# Stepwise mutation of a minibinder against a bacterial 4-oxalocrotonate tautomerase-like domain-containing protein

Target sequence: MPILNVKVSAQRSAEMTQKISTTLLELTARILGKDPKVTAIAIDYVDPQDWVVGGQTLAAQGKNSVYFDIKVTDETNTKAEKAQYIAEAFTAFAELLGNLHEESYIYVQDVRATAYGYGGKTQEYRYQHA

Starting binder: MKYVLTVRKYDSREFWEKRVEKLLDFLRANGVIFRVRREKNKAKIFVDLDDEILEKLYEEGRLREGSVKPEDR

Predicted structure:
């Protein structure tokens, strides 16, 4: 049930979309215990000339970066699971992209069940009507 | 002190049961005896927790205060 928002400096390709999504589905299911059938992933490919880290473009630095945020329902993952997920996701993006900027950001955000949902229903609604 | 812990079902039974089992494994690892009552949309776990284990529950992000209530409610 999580939504995964991914920005990467890589050039758009169907192959990269498949590699990212396959990798993230596996990590999200194994580490965070989320059902891949209801996991959504949106990927944006950002021109490295439009991405600035430390006052310089990624293009000027010859590096890649990632900005990845995932929202999970509160009380469904521990801090240890989030730490493992962040570490393994960072390593995975480093392998997928090559030359990854150390200042690449991954966020695992807890969201209240009353303010988060899919299919037009909150997670609170799904709990109350289970 | 005696508490009722609540693990709410937001997903399919399979994934909810995995979260319940993770909490039970935490309790076993800490030597806590518990009883579990599964309802349609939640699992209630009846425990006697000292302050150290209760603090660990919160620090690890397992449950929030709204999911940990004194048994007398």
């Amino acid at each position: 049930m999580p939504i995964l928002n991914v920005k990467v400096s890589a050039q758009r390709s169907a192959e990269m979309t498949q590699k990212i999504s396959t990798t993230l589905l596996e990590l999200t299911a194994r580490i965070l215990g989320k059902d891949p059938k209801v996991t959504a992933i949106a990927i944006d490919y950002v021109d490295p000339q439009d991405w600035v880290v430390g006052g310089q473009t990624l293009a000027a630095q010859g590096k890649n970066s990632v900005y990845f945020d995932i929202k999970v329902t509160d009380e469904t993952n521990t801090k240890a699971e989030k730490a493992q997920y962040i570490a393994e996701a960072f390593t995975a993006f480093a392998e997928l992209l090559g030359n990854l900027h150390e200042e690449s950001y991954i966020y695992v955000q807890d969201v209240r069940a009353t303010a988060y949902g899919y299919g037009g229903k909150t997670q609170e609604y799904r709990y109350q009507h289970a | 002190m005696k508490y009722v812990l609540t693990v709410r079902k937001y997903d399919s039974r399979e994934f909810w049961e995995k979260r319940v089992e993770k909490l039970l494994d935490f309790l076993r690892a800490n030597g806590v005896i518990f009883r579990v009552r599964r309802e349609k949309n939640k699992a209630k776990i009846f425990v006697d927790l000292d302050d150290e284990i209760l603090e660990k529950l919160y620090e690890e992000g397992r449950l929030r205060e709204g999911s940990v209530k004194p048994e007398d409610r």

All structures and binding outcomes described here came from computational prediction, and none was measured.

## Around the target's Glu75 and Thr78

The first step paired Arg8→Lys, in the binder's first strand, with Arg62→Glu in a loop, and was predicted to diminish binding sharply. Lys8 still lay against the target's Tyr127 but lost arginine's salt bridge to Glu75, while Glu62 only grazed target Thr78, where Arg62 had packed. Binder Arg64 and Ser67 also lost hydrogen bonds to Glu75. A weakened hold on that glutamate was a plausible cause, though neither mutation could be singled out.

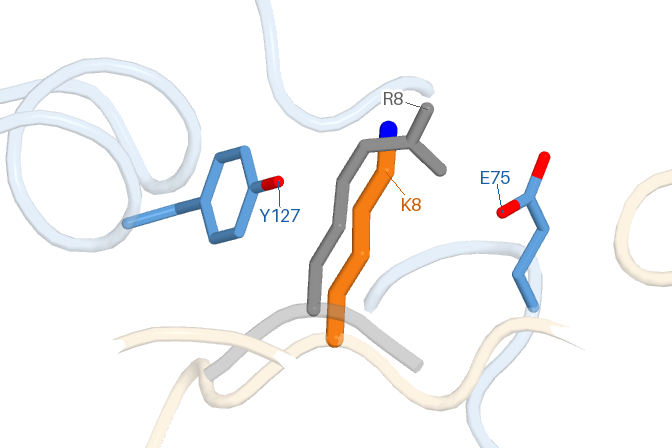
Arg8→Lys beside target Glu75 and Tyr127, with the old side chain in gray, the new one in orange and target residues in blue. These views use one predicted model apiece and draw its polar contacts as dashes; the text counts only contacts that most of the models share.

Gly66→Tyr, further along the same loop, was also predicted to diminish binding greatly. The glycine had made no stable contact with the target, and the variant could not be placed reliably, leaving no contacts to explain the result.

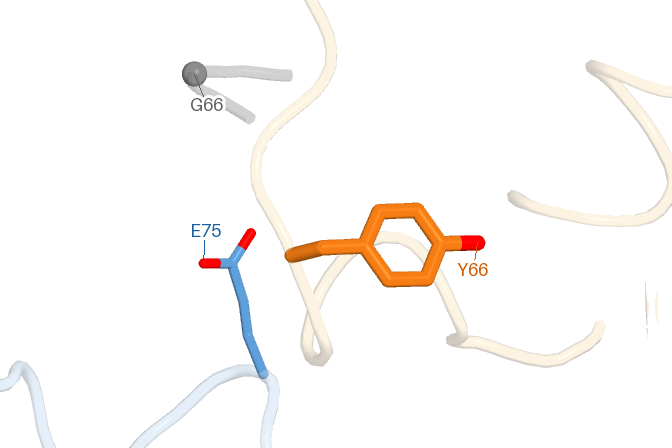
Gly66→Tyr near target Glu75, with the variant superimposed on the earlier design's pose.

Combining the loop mutations Arg62→Leu and Leu63→Arg produced a steep drop in predicted binding. Leu62 kept the packing on target Thr78, and Arg63, like the leucine before it, hardly reached Glu75. The losses lay elsewhere: binder Arg8 gave up its salt bridge to Glu75, and Arg64 lost both its packing on target Asp74 and its salt bridge to Asp110.

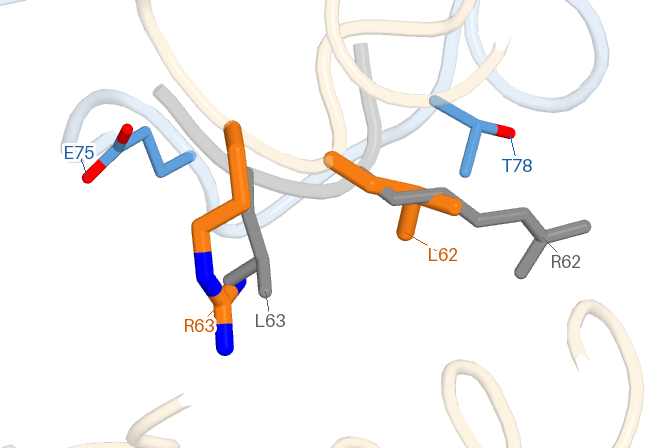
Arg62→Leu and Leu63→Arg with target Glu75 and Thr78.

Arg62→Trp on its own was predicted to boost binding, and this variant became the baseline. Tryptophan packed on the target's Thr78 as arginine had, and binder Lys40 gained a hydrogen bond to the backbone of target Ala130. The broad, rigid indole may have covered the threonine better than a flexible, charged chain.

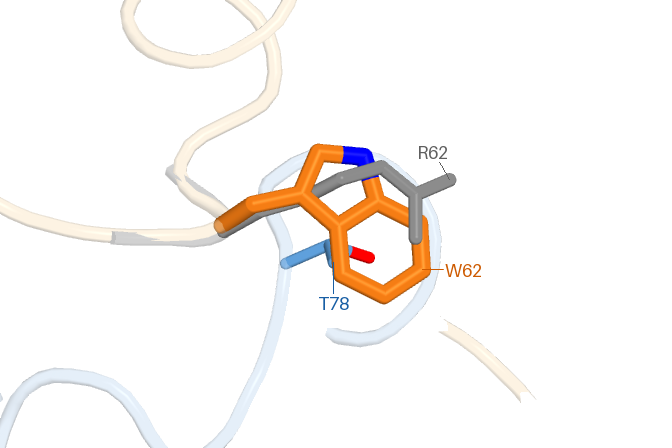
Arg62→Trp next to target Thr78.

## The first helix and the binder's loops

Asp11→Asn, in a loop, together with Phe15→Tyr in the first helix, left predicted binding about the same. Asp11 had only brushed the target's Met1, whereas Asn11 formed hydrogen bonds with Tyr118 and Gln123. Tyr15 rested on target Gly33, Lys34 and Asp35 just as phenylalanine had. A salt bridge from binder Glu59 to target Lys79 disappeared, perhaps offsetting the new bonds, and the pair was not kept.

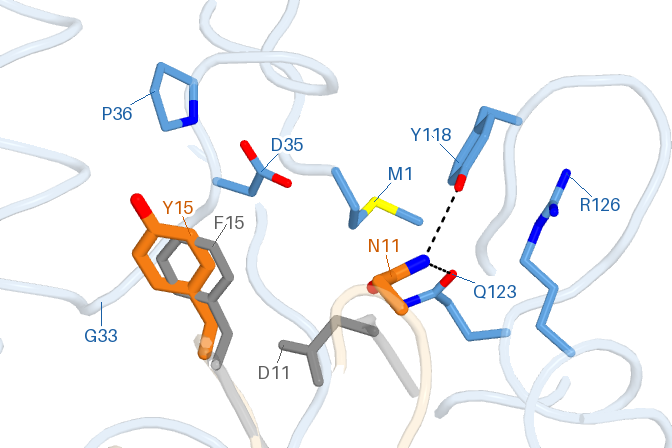
Phe15→Tyr and Asp11→Asn among target residues including Gly33, Asp35, Tyr118 and Gln123.

Made alone, Leu63→Arg was predicted to diminish binding severely. Despite its positive charge, the arginine still only skimmed the target's Glu75. Binder Arg8 lost its salt bridge to that residue, Arg64 lost its backbone hydrogen bond to it, and Glu59 lost its bridge to target Lys79. This suggested that Leu63 helped position its neighbors, and that its replacement could account for much of the earlier drop with Arg62→Leu.

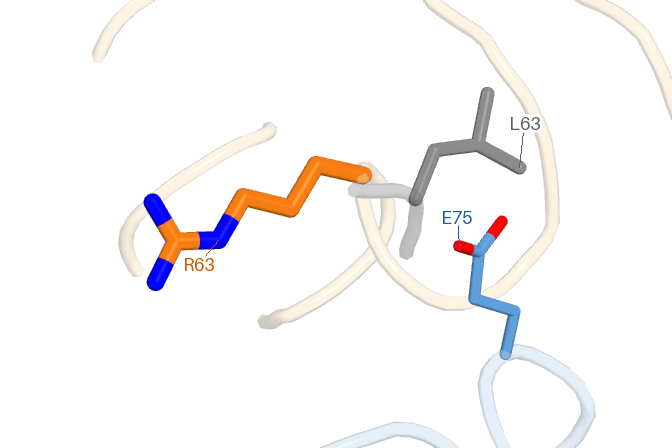
Leu63→Arg near target Glu75.

Predicted binding was essentially unchanged by Arg13→Lys in the first helix. Neither side chain engaged the target steadily and the charge was preserved, so the swap had little to disturb. The baseline kept Arg13.

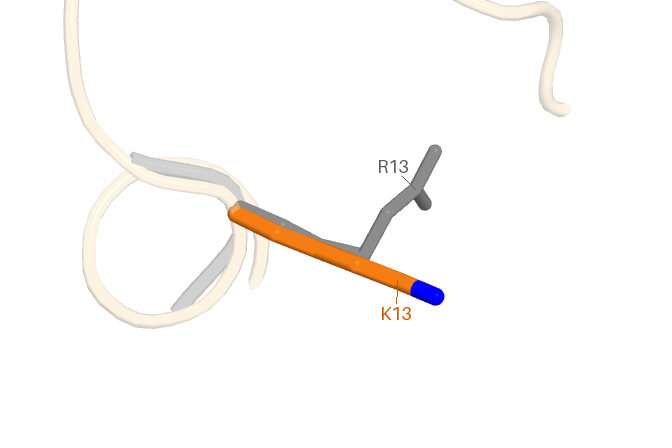
Arg13→Lys, with no target residue near enough to be drawn.

The loop mutation Gly61→Thr likewise made little difference to predicted binding and was set aside. Both residues lay at the fringe of the target's Thr78. Binder Trp62 gained packing on target Glu75 and Thr76 and a hydrogen bond to the Glu75 backbone, but binder Glu60 lost its backbone-to-backbone hydrogen bond with target Lys79. The gains and the loss apparently balanced.

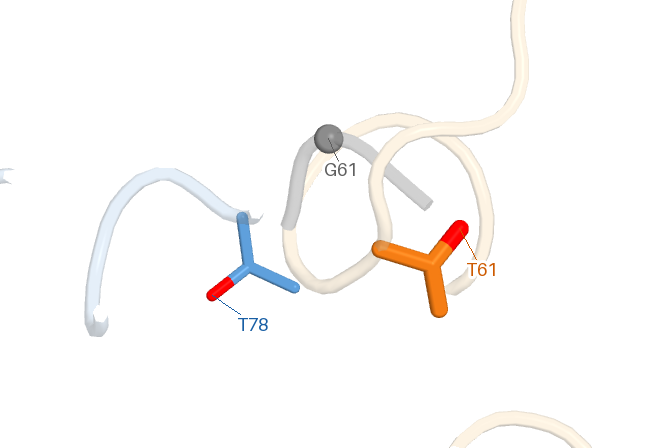
Gly61→Thr beside target Thr78, with the old binder superimposed on the new pose.

A step joining Arg19→Thr in the first helix with Leu63→Tyr was predicted to diminish binding. The short threonine lost arginine's packing on the target's Thr76, and Tyr63 remained at the margin of Glu75. Binder Arg8 traded its salt bridge with Glu75 for one with target Glu124, and Arg64 let go of target Asp110. Either mutation could have been responsible, although every replacement of Leu63 had coincided with loss of the Arg8–Glu75 bridge.

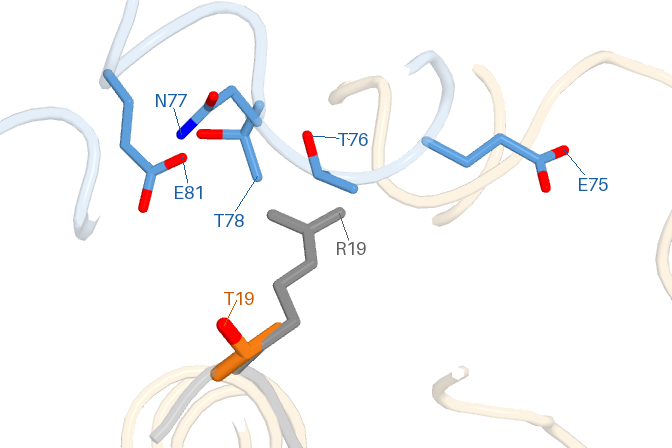
Arg19→Thr with the target stretch from Glu75 to Thr78, and Glu81.

## The third strand and the region of the first helix

Val47→Ala, in the binder's third strand, was predicted to boost binding and joined Trp62 in the baseline. Neither valine nor alanine made steady contact with the target, so the contacts offered no explanation. The smaller side chain might have altered how the binder's own fold settled.

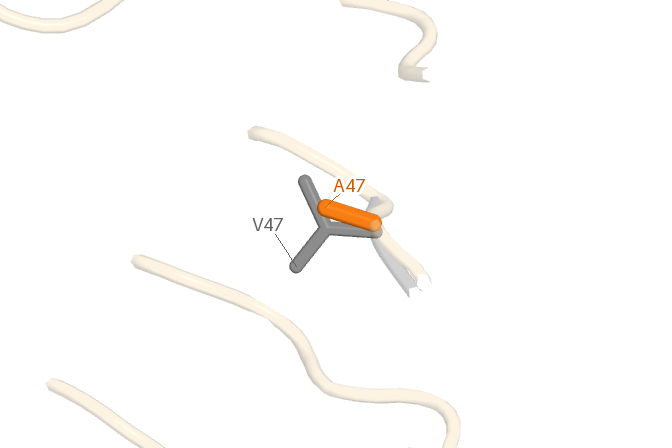
Val47→Ala, with no target residue within drawing distance.

With Ser12→Ala, just ahead of the first helix, predicted binding held roughly level. Serine had no lasting target contact, and alanine came only into faint contact with the target's Asp35. Binder Tyr10 and Arg19 stopped packing on target Thr76, while Arg19 instead hydrogen-bonded to its backbone and formed a salt bridge with target Glu81. This looked like an even exchange, and Ser12 stayed.

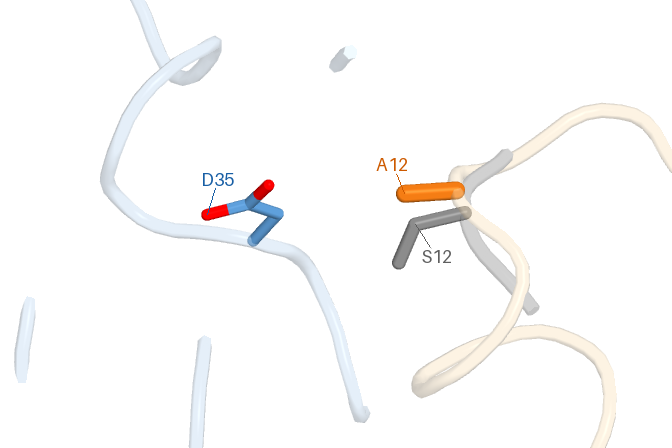
Ser12→Ala near target Asp35.

A large fall in predicted binding followed Lys22→Leu in the first helix. The lysine had formed a salt bridge with the target's Glu81, which uncharged leucine could not do, and Leu22 merely grazed target Thr78. Binder Phe15 also lost its packing on target Lys34 and Asp35, and Arg64 came close to the similarly charged target Lys82. The salt bridge had probably helped hold this helix against the target.

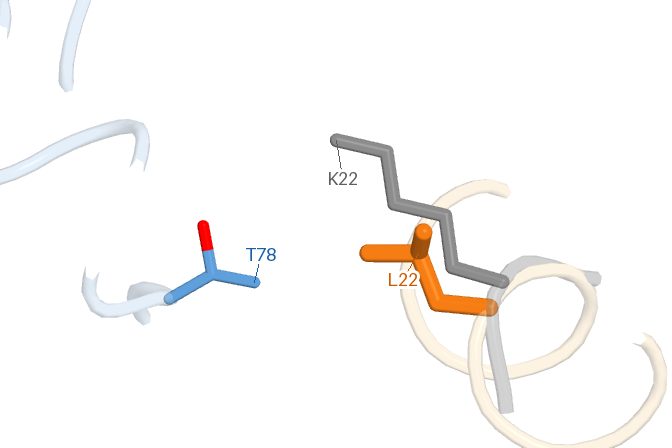
Lys22→Leu near target Thr78, with the old binder superimposed on the new pose.

## Around the target's Lys79 and Asp74

Glu59→Asp, in the second helix, combined with Gly66→Tyr was predicted to boost binding, and both entered the baseline. Glu59 had been only marginally in contact with the target's Lys79 in the preceding baseline, but the shorter Asp59 formed a salt bridge with it. Where glycine had offered no side chain, Tyr66 hydrogen-bonded to target Asp74 and packed on Glu75 and Arg112. The gain came despite binder Arg64 lying near target Lys82.

The same tyrosine had fared badly in the starting design, so its effect seemed to depend on context. Any of Asp59, Trp62 and Ala47 could have made the difference.

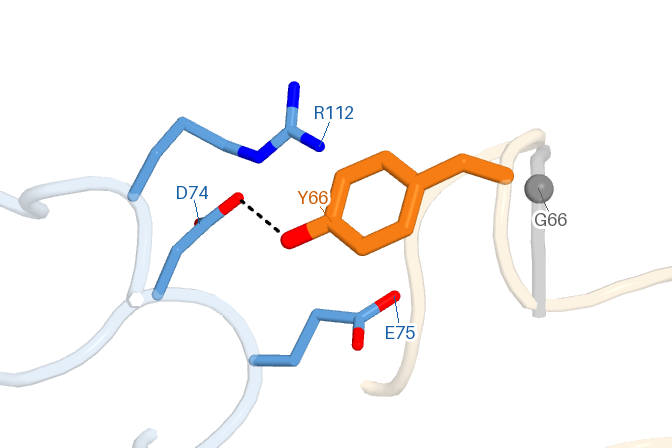
Gly66→Tyr with target Asp74, Glu75 and Arg112.

Together, Arg19→Lys and Glu60→Phe, one in each helix, were predicted to diminish binding heavily. Arg19 had packed on the target's Thr76, and Glu60 had bonded backbone to backbone with Lys79. The variant yielded no dependable pose, so the new residues' contacts and their separate effects remained unknown.

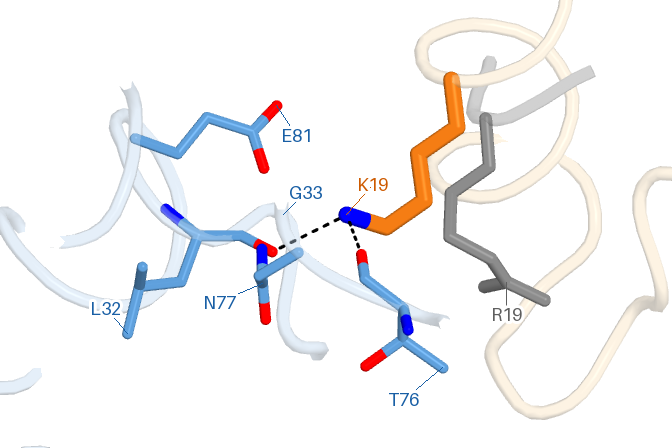
Arg19→Lys with nearby target residues including Thr76, Asn77 and Glu81.

Tyr66→Lys cut predicted binding substantially. The lysine only brushed the target's Glu75, giving up the hydrogen bond to Asp74 and the packing on Glu75 and Arg112. Even with acidic residues nearby, a positive charge did not replace the tyrosine, which suggested that its ring and hydroxyl mattered in this baseline.

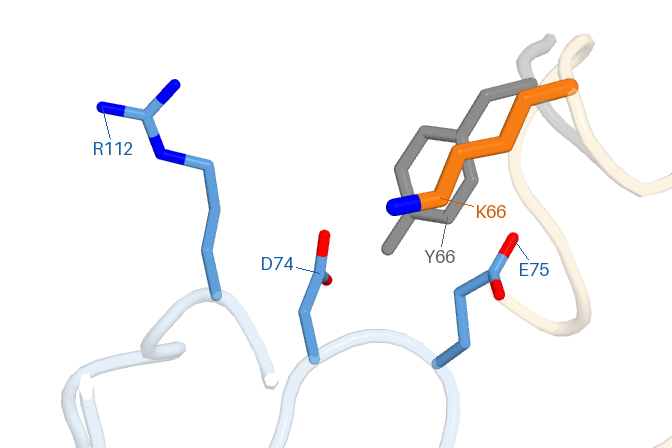
Tyr66→Lys with target Asp74, Glu75 and Arg112.

Arg19→Ser with Glu60→Asp was predicted to diminish binding markedly. Serine lost the contact with the target's Thr76, while Asp60 retained the backbone hydrogen bond with Lys79, and binder Leu63 no longer packed on target Glu75. Every variant lacking Arg19 had fared worse than its baseline, but each carried a second mutation, so the arginine's importance remained an inference.

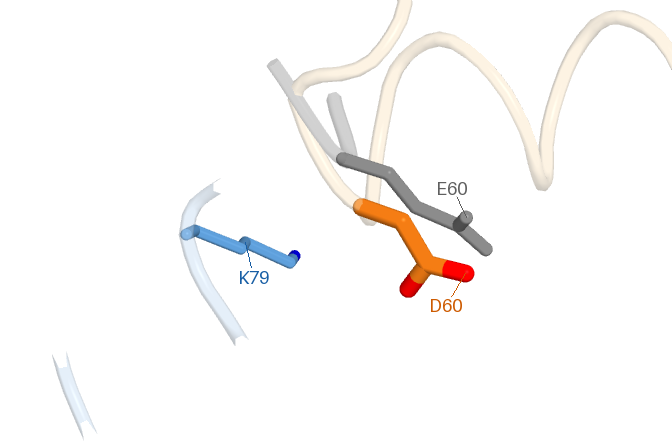
Glu60→Asp beside target Lys79.

## The interface as a whole

The best design carried Val47→Ala, Glu59→Asp, Arg62→Trp and Gly66→Tyr. It was predicted to bind far better than the starting binder, with a confidently modelled interface.

Final binder: MKYVLTVRKYDSREFWEKRVEKLLDFLRANGVIFRVRREKNKAKIFADLDDEILEKLYDEGWLREYSVKPEDR

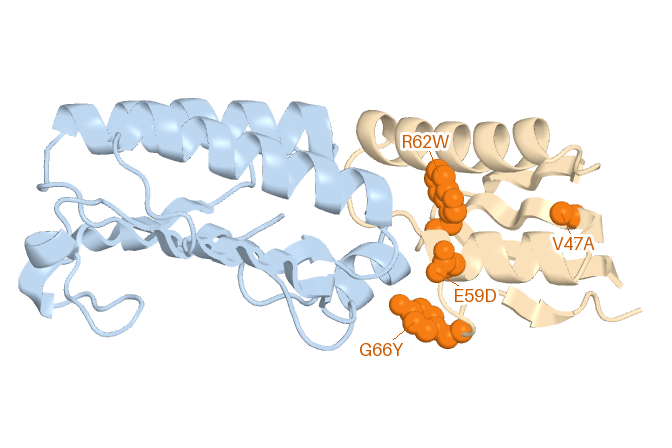
The final complex, with the target in pale blue, the binder in pale orange and side chains that differ from the start as orange spheres.

The predictions favored a binder organized around the target's loop from Asp74 to Thr78. Target Glu75 was the hub, taking a salt bridge from binder Arg8, hydrogen bonds from Arg64 and Ser67, and packing from Leu63 and Tyr66. Arg64 also paired with the target's Asp74 and Asp110. On the flanks, the models favored complementary charges: lysine at binder position 22 for target Glu81, and an acid at 59 for target Lys79.

Aromatic side chains supplied much of the modelled packing. Tryptophan was preferred at binder position 62 against target Thr78, and tyrosine at 66 against Glu75 and Arg112, though only alongside the other retained mutations. Binder Tyr10, never varied, lay against target Thr73, Thr76, Ala113, Gln123 and Tyr127, and either phenylalanine or tyrosine at 15 covered target Gly33 to Asp35. Away from the interface, alanine was favored over valine at binder position 47.

The predictions argued against arginine at binder position 63, leucine at 22 and lysine at 66, and less conclusively against replacing Arg8, Arg19 or Glu60. Above all, they disfavored changes that loosened the existing network around the target's Glu75, even when the mutated residue itself scarcely contacted the target.